Mutating a 64-residue minibinder against a DUF4393 protein

The target is a DUF4393 domain-containing protein from the Terrabacteria group: MENKDKIYEMEINSGGIGGKLRIQNSNNRVLAKIGDVLLDKLNYYRWNNAVNFFDKYEQKKAKRSLIGKETPLPPKFLFEILGNAFMEEEDDVQDLWANLLSNWQFAENRTDIAMVFIEILKNLSKNEIRILSAIHRSSDGNQIRNDKNSYVDGNVVREYLSLSKEEYELAMLNLFRLYCCEGFHQETSAMYFGDIPIQANGGIEKFRITALGYKLLDMIFEKD

The starting binder is: MYEEEFQELIEEVPPDNVAIYVLGIAKMYGWTSSEAISFLEKNKHRMSEETVEELREVFKELPQ

Folding the sequences together gives this model.
């Protein structure tokens, strides 16, 4: 088993991109050097997470040609993001935090709404993130945004993600609690259209993304 | 300037994490070298001398 080779490849990619392409911004190499000096094993992991987060954040700004166009962030918002980002070891979750920072920084800021997104992201588990990601990337998500009579079929999502019924239920109930999703409630009595029951349950099997949920998707996923 | 607000927030940070927050705040706000060093000096008593010196060297390389 060659775990060392896998580690080398990840480190090379991070160092190669950050170090060689950003002569003016050599801070990422210097940040790694500081991590070596701190020497506390727990602080080392936190420092490494911070370096990875900063690298992702800088890459997202560079990709969108936004370097140097940053607006000031409210200190409380920045403090909360940094605290969560450097404690986060999962690469895909680090990416969501970097997206939140970069997307929010270049939009008109409303402090109360920004803290809502931080609170939601702190409370998402892996399965909620997988559900939201699937909705964000699917054509069904676009249709639901544009047609108030459309809904997401929960069985389709559950099967696509290979989630057990219990895993799916817990994840969707948490998304309901966070008000990212809600049951689809456009019921008209005694009407049926093909295979779609008009009286279908407005719970986790037939749901919509809320306005808050759509804004969250726009904030935590990469923009094209 | 938000330095005073950041100073209030960082006072709640456990000592082990102060260095990461000092660096992260300065980098994310795009502080000048003098602004970053000023904030570092206000918090140096909460970090080892070695950590403070390394951060000072990093901050000296920031734009003026």
């Amino acid at each position: 088993m060659e775990n060392k080779d896998k580690i080398y490849e990840m480190e090379i990619n991070s160092g190669g991109i950050g170090g060689k392409l950003r002569i003016q911004n050599s801070n990422n190499r210097v940040l790694a050097k500081i991590g070596d000096v701190l020497l506390d094993k727990l602080n080392y992991y936190r420092w490494n997470n911070a370096v990875n987060f900063f690298d992702k954040y800088e890459q997202k700004k560079a990709k969108r040609s936004l370097i140097g166009k940053e607006t000031p962030l409210p200190p409380k918002f920045l403090f909360e993001i940094l605290g969560n980002a450097f404690m986060e070891e999962e690469d895909d979750v680090q990416d969501l935090w970097a997206n939140l920072l970069s997307n929010w920084q270049f939009a008109e800021n409303r402090t109360d709404i920004a803290m809502v997104f931080i609170e939601i992201l702190k409370n998402l588990s892996k399965n909620e993130i997988r559900i939201l990601s699937a909705i964000h990337r699917s054509s069904d998500g676009n249709q639901i945004r544009n047609d108030k009579n459309s809904y997401v079929d929960g069985n389709v999502v559950r099967e696509y993600l290979s989630l057990s019924k219990e895993e799916y239920e817990l994840a969707m109930l948490n998304l309901f609690r966070l008000y990212c999703c809600e049951g689809f409630h456009q019921e008209t009595s005694a009407m049926y259209f093909g295979d779609i029951p008009i009286q279908a349950n407005g719970g986790i099997e037939k749901f919509r993304i809320t306005a808050l949920g759509y804004k969250l998707l726009d904030m935590i996923f990469e923009k094209d | 300037m938000y330095e005073e607000e950041f100073q209030e927030l960082i006072e709640e940070v456990p000592p082990d994490n102060v260095a990461i927050y000092v660096l992260g705040i300065a980098k994310m706000y795009g502080w000048t070298s003098s602004e970053a060093i000023s904030f570092l000096e206000k918090n140096k008593h909460r970090m080892s001398e070695e950590t403070v010196e390394e951060l000072r060297e990093v901050f000296k390389e920031l734009p003026q």

The site is a mostly helical, largely hydrophobic surface. Binder helix 1 lies against target P75, L78 and F79. Helix 2 crosses the aromatic middle of the site, including target W47, F54 and F86, and helix 4 meets an aliphatic stretch from target V30 to L38. Every structure and effect described here is a computed prediction rather than a measurement. Each mutant is built on and compared with the best design so far, which I call the template, and mutations are always in the binder.

E5A+T51N is predicted to weaken binding in the computational screen. In the template, binder E5 rests on target P75 and binder T51 on target L38. Alanine shortens one side chain, and asparagine puts a polar amide beside a leucine, so either could cost packing. The mutant cannot be placed reliably on the target, which leaves its new contacts unknown.

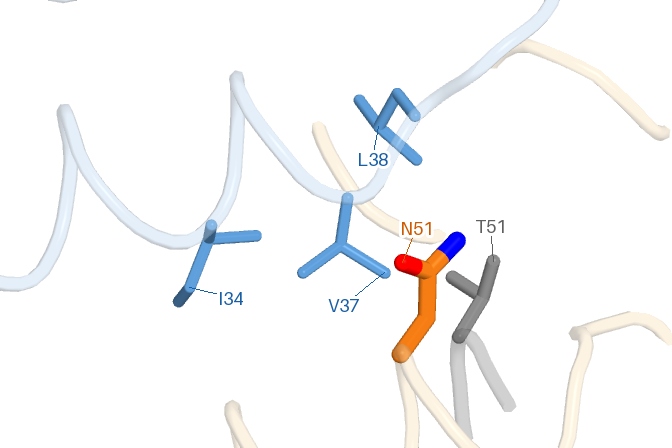
T51N is shown with target I34, V37 and L38, with the old side chain in gray, the new one in orange and target residues in blue. The close-ups each come from a single predicted structure, whose polar contacts are dashed; the discussion ignores those that don't recur across predictions.

Judged against the template, the I10H mutant has a looser predicted hold on the target. Binder I10 sits against target F79, and with histidine there the modelling settles on no convincing binding arrangement. A polar imidazole is probably a poor substitute for a hydrocarbon against this phenyl ring.

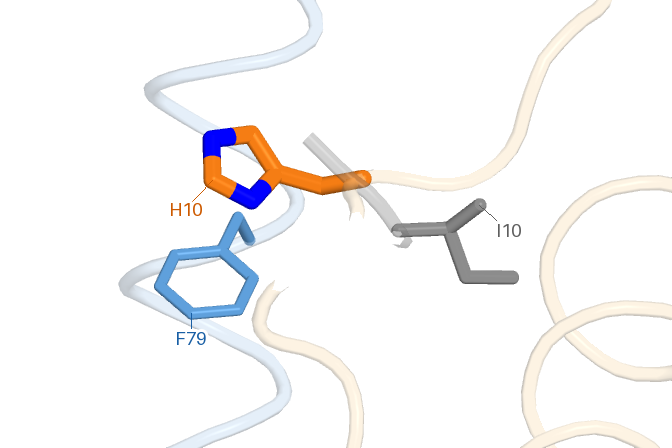
I10H is shown beside target F79.

Carrying G24A, the binder is expected to bind much as the template does. Binder G24, in helix 2, only grazes target F54 and L82, while the alanine methyl reaches F54 properly. There seems to be room for a methyl but little to gain from it, and the template keeps glycine.

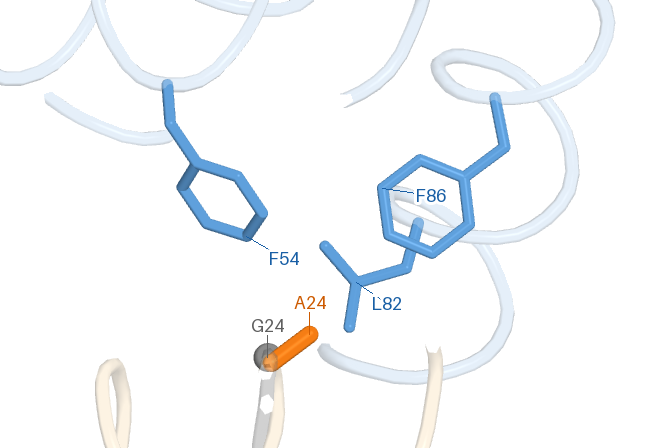
G24A is shown with target F54, L82 and F86.

Predicted affinity after I10L is essentially unchanged. Leucine only brushes target F79, where isoleucine makes fuller contact. Taken with I10H, this suggests that staying hydrophobic matters more at binder position 10 than the exact fit. Isoleucine stays.

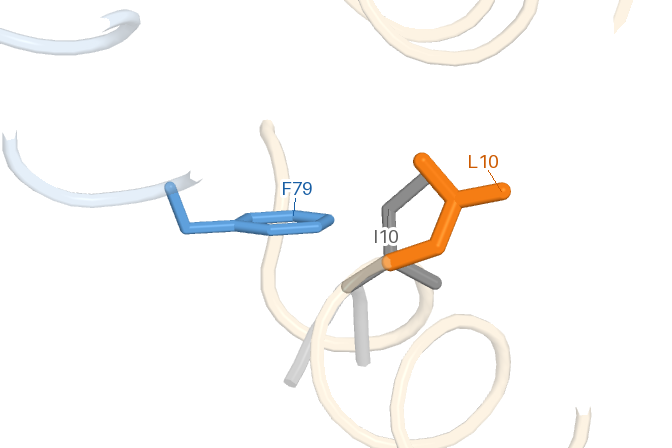
I10L is shown next to target F79.

After F6Y+Y21K, the computed affinity is lower. Binder F6 normally lies on target P75 and L78, and binder Y21 on target F79 and F86. The mutant has no trustworthy bound structure. A hydroxyl added to a nonpolar patch and a charge replacing a ring among aromatics are both plausible causes, and this pair cannot separate them.

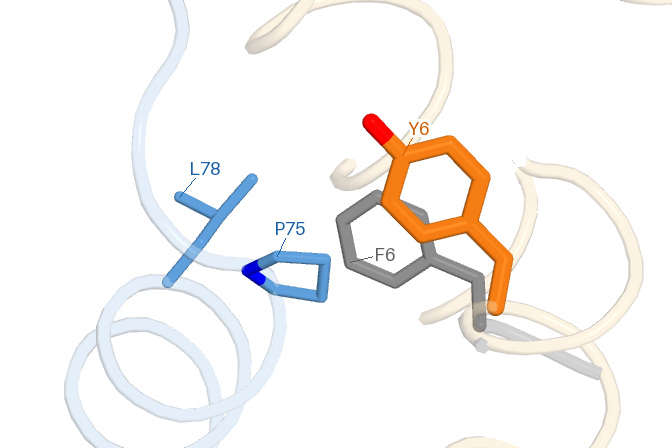
F6Y is shown with target P75 and L78, with the mutant laid onto the earlier design's pose.

In the screen, K27L+V58W is predicted to leave binding about the same. Binder K27 leans on target F54, which leucine hardly reaches. In helix 4, tryptophan keeps the valine's contacts with target V30 and I34 and adds target L21, while binder L23 loses target L31. Gains and losses may cancel, and neither mutation is kept.

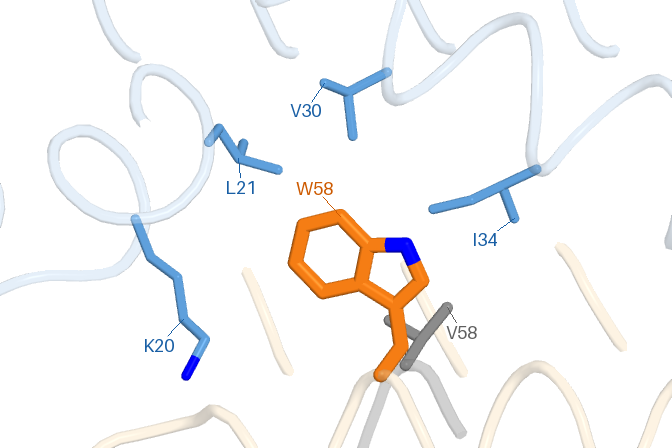
V58W is shown with target K20, L21, V30 and I34.

Compared with the template, L23W gives a far firmer modelled hold. Leucine at this helix 2 position touches target L31 and W47, whereas tryptophan spans target V30, L31, I34 and F54. The broad indole probably fills hydrophobic space that leucine cannot, linking the aliphatic stretch to the aromatic middle. Helix 4 adjusts too, with binder L55, V58 and F59 gaining target V37, K33 and V30, respectively. The gain comes despite some losses, including the hydrogen bond from binder N17 to target R46. This mutant becomes the template.

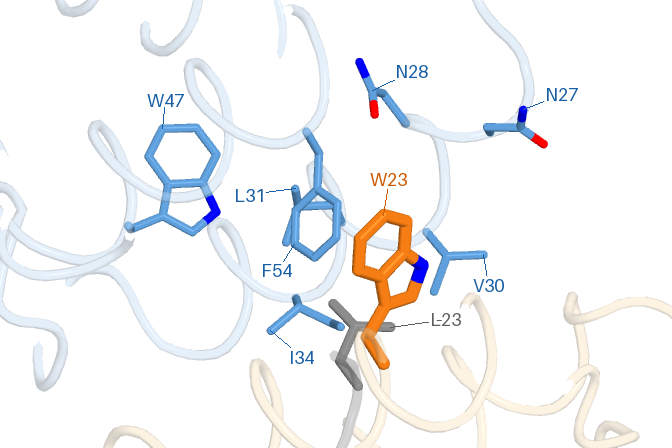
L23W is shown among target N27, V30, L31, I34, W47 and F54.

With E5G+V58K, the binder is predicted to be much weaker than the template. Glycine nearly gives up the glutamate's contact with target P75 and may destabilize helix 1. Lysine finds no stable partner where valine touches target V30 and K33, perhaps because K33 repels it. The binder shifts, pulling its Y2 off target P75 and its W23 off target V30 and I34. Either mutation could be responsible.

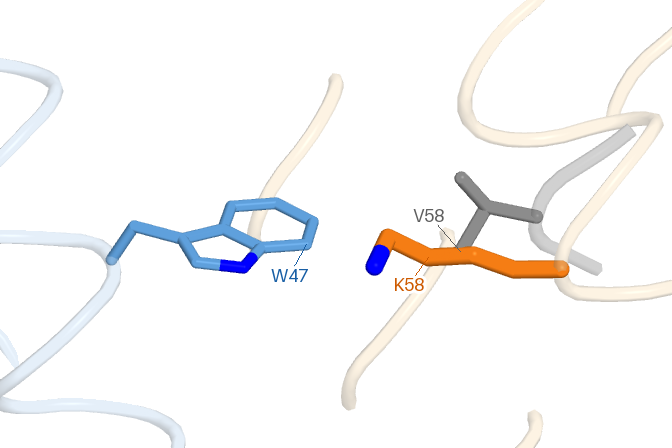
V58K is shown with target W47, with the old binder laid onto the new pose.

Computed affinity following E5D stays about level. Aspartate rests against target P75 as glutamate does and carries the same charge, so the extra methylene appears dispensable. The template keeps E5.

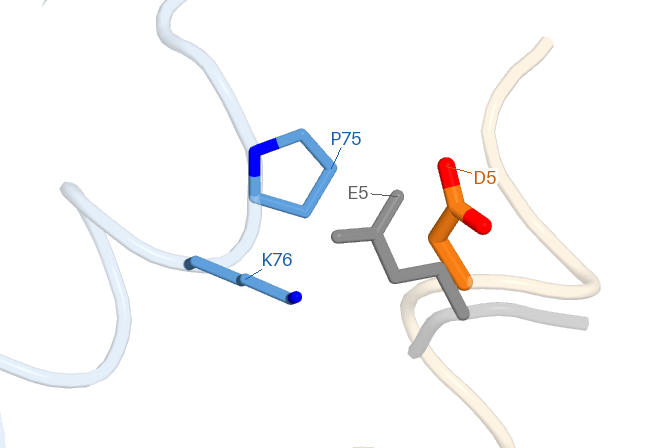
E5D is shown with target P75 and K76.

After F6Y alone, the predicted affinity is far lower. Binder F6 contacts target P75 and F79 in this template. Tyrosine keeps both, adds target L78 and hydrogen bonds to the backbone of target L73, which looks attractive locally. However, the whole binder moves: its W23 leaves target V30 and I34, and its K27 loses a salt bridge to target E58. Accommodating the hydroxyl at one end of the interface seems to spoil the fit at the other.

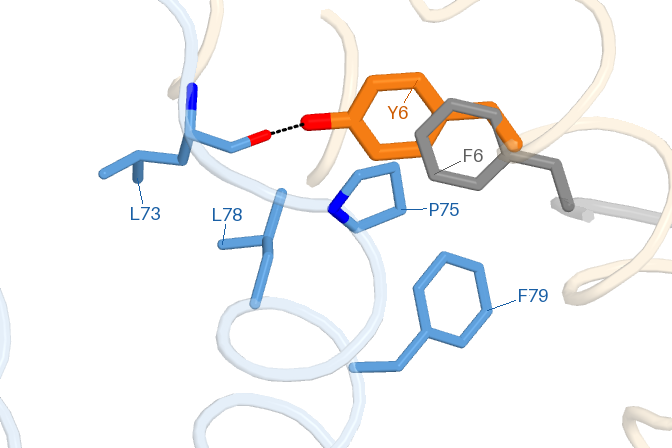
F6Y is shown with target L73, P75, L78 and F79.

The screen predicts that I10L+E61G weakens binding. Leucine maintains the contact with target F79, but glycine removes the packing and salt bridge between binder E61 and target K33. Nearby, binder L55 and F59 come away from target V37 and V30. Since I10L is neutral on the earlier template, E61G is the likelier cause, possibly by loosening helix 4, though it is not tested alone.

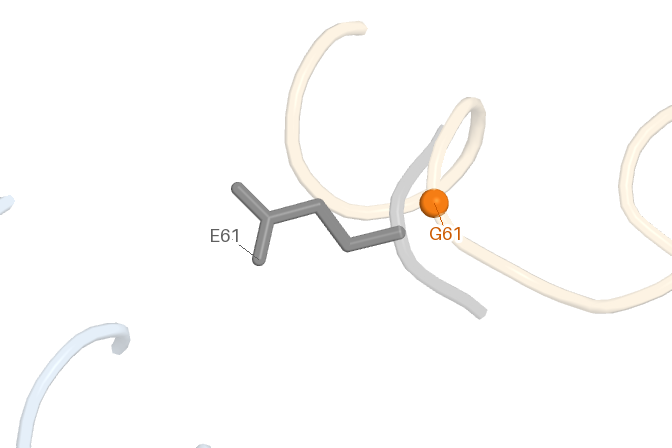
E61G is shown with the old binder laid onto the new pose and no target residue close enough to draw.

Relative to the template, the I20L+V58S mutant has a looser computed grip. Leucine retains the isoleucine's contacts with target W47 and F86 and adds target R46. Serine still touches target V30 but loses target K33. The binder again shifts, taking its W23 away from target V30 and I34. A small polar residue may support helix 4 poorly, although the altered branching at binder position 20 could also contribute.

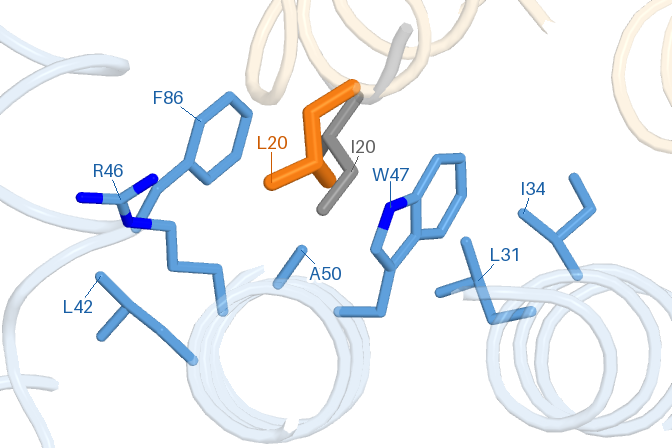
I20L is shown with target residues including R46, W47, A50 and F86.

Carrying D16A+M28A, the design is predicted to bind more strongly than the template. Binder D16 only skims target L38, K41, L42 and N43, and alanine skims just N43. Binder M28 reaches target F54, Y57, L78 and L101. Alanine there keeps F54 and L78, while its backbone hydrogen bonds to target Y57 and Q105. Binder N17 also regains its hydrogen bond to target R46, although binder W23 loses target L31 and I34. Less bulk may let helix 2 seat better, but the credit belongs to the pair, and both go into the template.

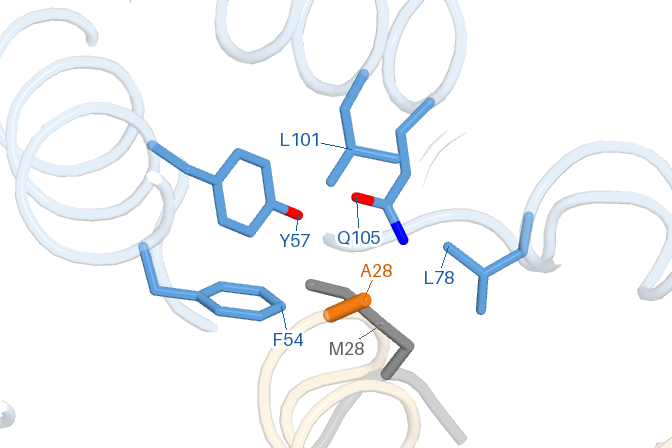
M28A is shown with target F54, Y57, L78, L101 and Q105.

Modelled affinity after F6I+I25V is improved. Isoleucine at binder position 6 keeps target P75 and F79 but gives up target L78, and valine at position 25 touches target F79 as its predecessor does. The new contacts are elsewhere: binder Y2 settles onto target L73 and P74, and binder Y21 hydrogen bonds to the backbone of target G83. The smaller hydrophobic side chains may together let these tyrosines approach more closely. Both mutations are carried forward.

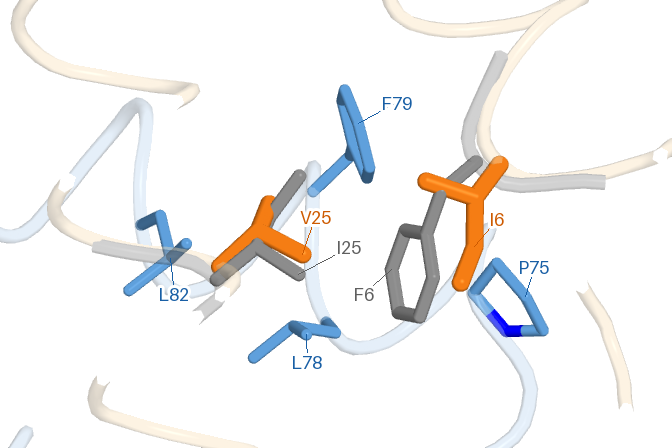
F6I+I25V is shown with target P75, L78, F79 and L82.

After V13W+L55F, the expected affinity is lower. Tryptophan, in the loop after binder helix 1, touches only target F79, just as valine does. Binder position 55 switches from target I34 to target W47. Binder Y21 gains target L82 but loses its bond to target G83, and binder W23 and K27 both lose target N27. The added bulk may nudge neighbors out of place, with neither mutation singled out.

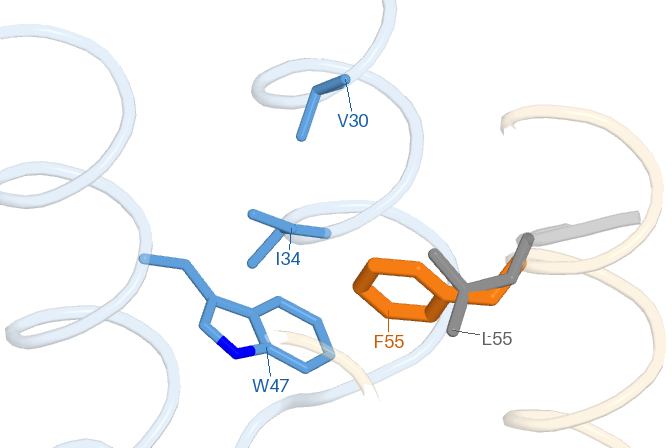
L55F is shown with target V30, I34 and W47.

The best design overall carries F6I+D16A+L23W+I25V+M28A and is predicted to bind far better than the start: MYEEEIQELIEEVPPANVAIYVWGVAKAYGWTSSEAISFLEKNKHRMSEETVEELREVFKELPQ

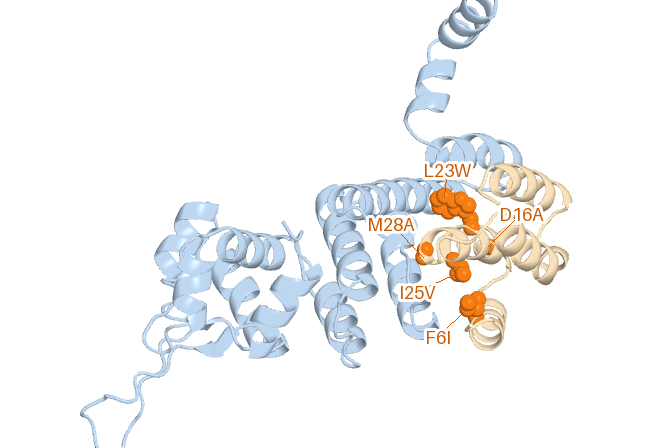
The final complex is shown with the target in pale blue, the binder in pale orange and the side chains that differ from the start as orange spheres.

The predictions favor a binder anchored through helix 2. The clearest preference is for tryptophan at binder position 23, which in the final model contacts target N27, V30, W47, A50, V51 and F54. Binder I20 and Y21 between them cover target W47, F79 and F86. Alanines at binder positions 16 and 28 are favored as a pair, with the backbone at 28 bonding to target Y57 and Q105.

Around target P75 and F79, the predictions favor modest aliphatic side chains: binder I6 together with V25, and isoleucine or leucine at 10. Binder Y2 and Y29 cover the target loop at P72 and L73, and either acidic residue serves at binder position 5. On helix 4, the favored design keeps hydrophobic L55 and V58 and acidic E61. Polar links flank this core, from binder N17, K27 and E61 to target R46, E58 and R29, respectively.

The models argue most directly against tyrosine at binder position 6 and histidine at 10. Evidence from paired mutations also cautions against lysine at 21, lysine or serine at 58, glycine at 5 or 61, alanine at 5 with asparagine at 51, and large aromatics at 13 and 55. Above all, they disfavor gaining a local contact at the cost of how the rest of the binder sits.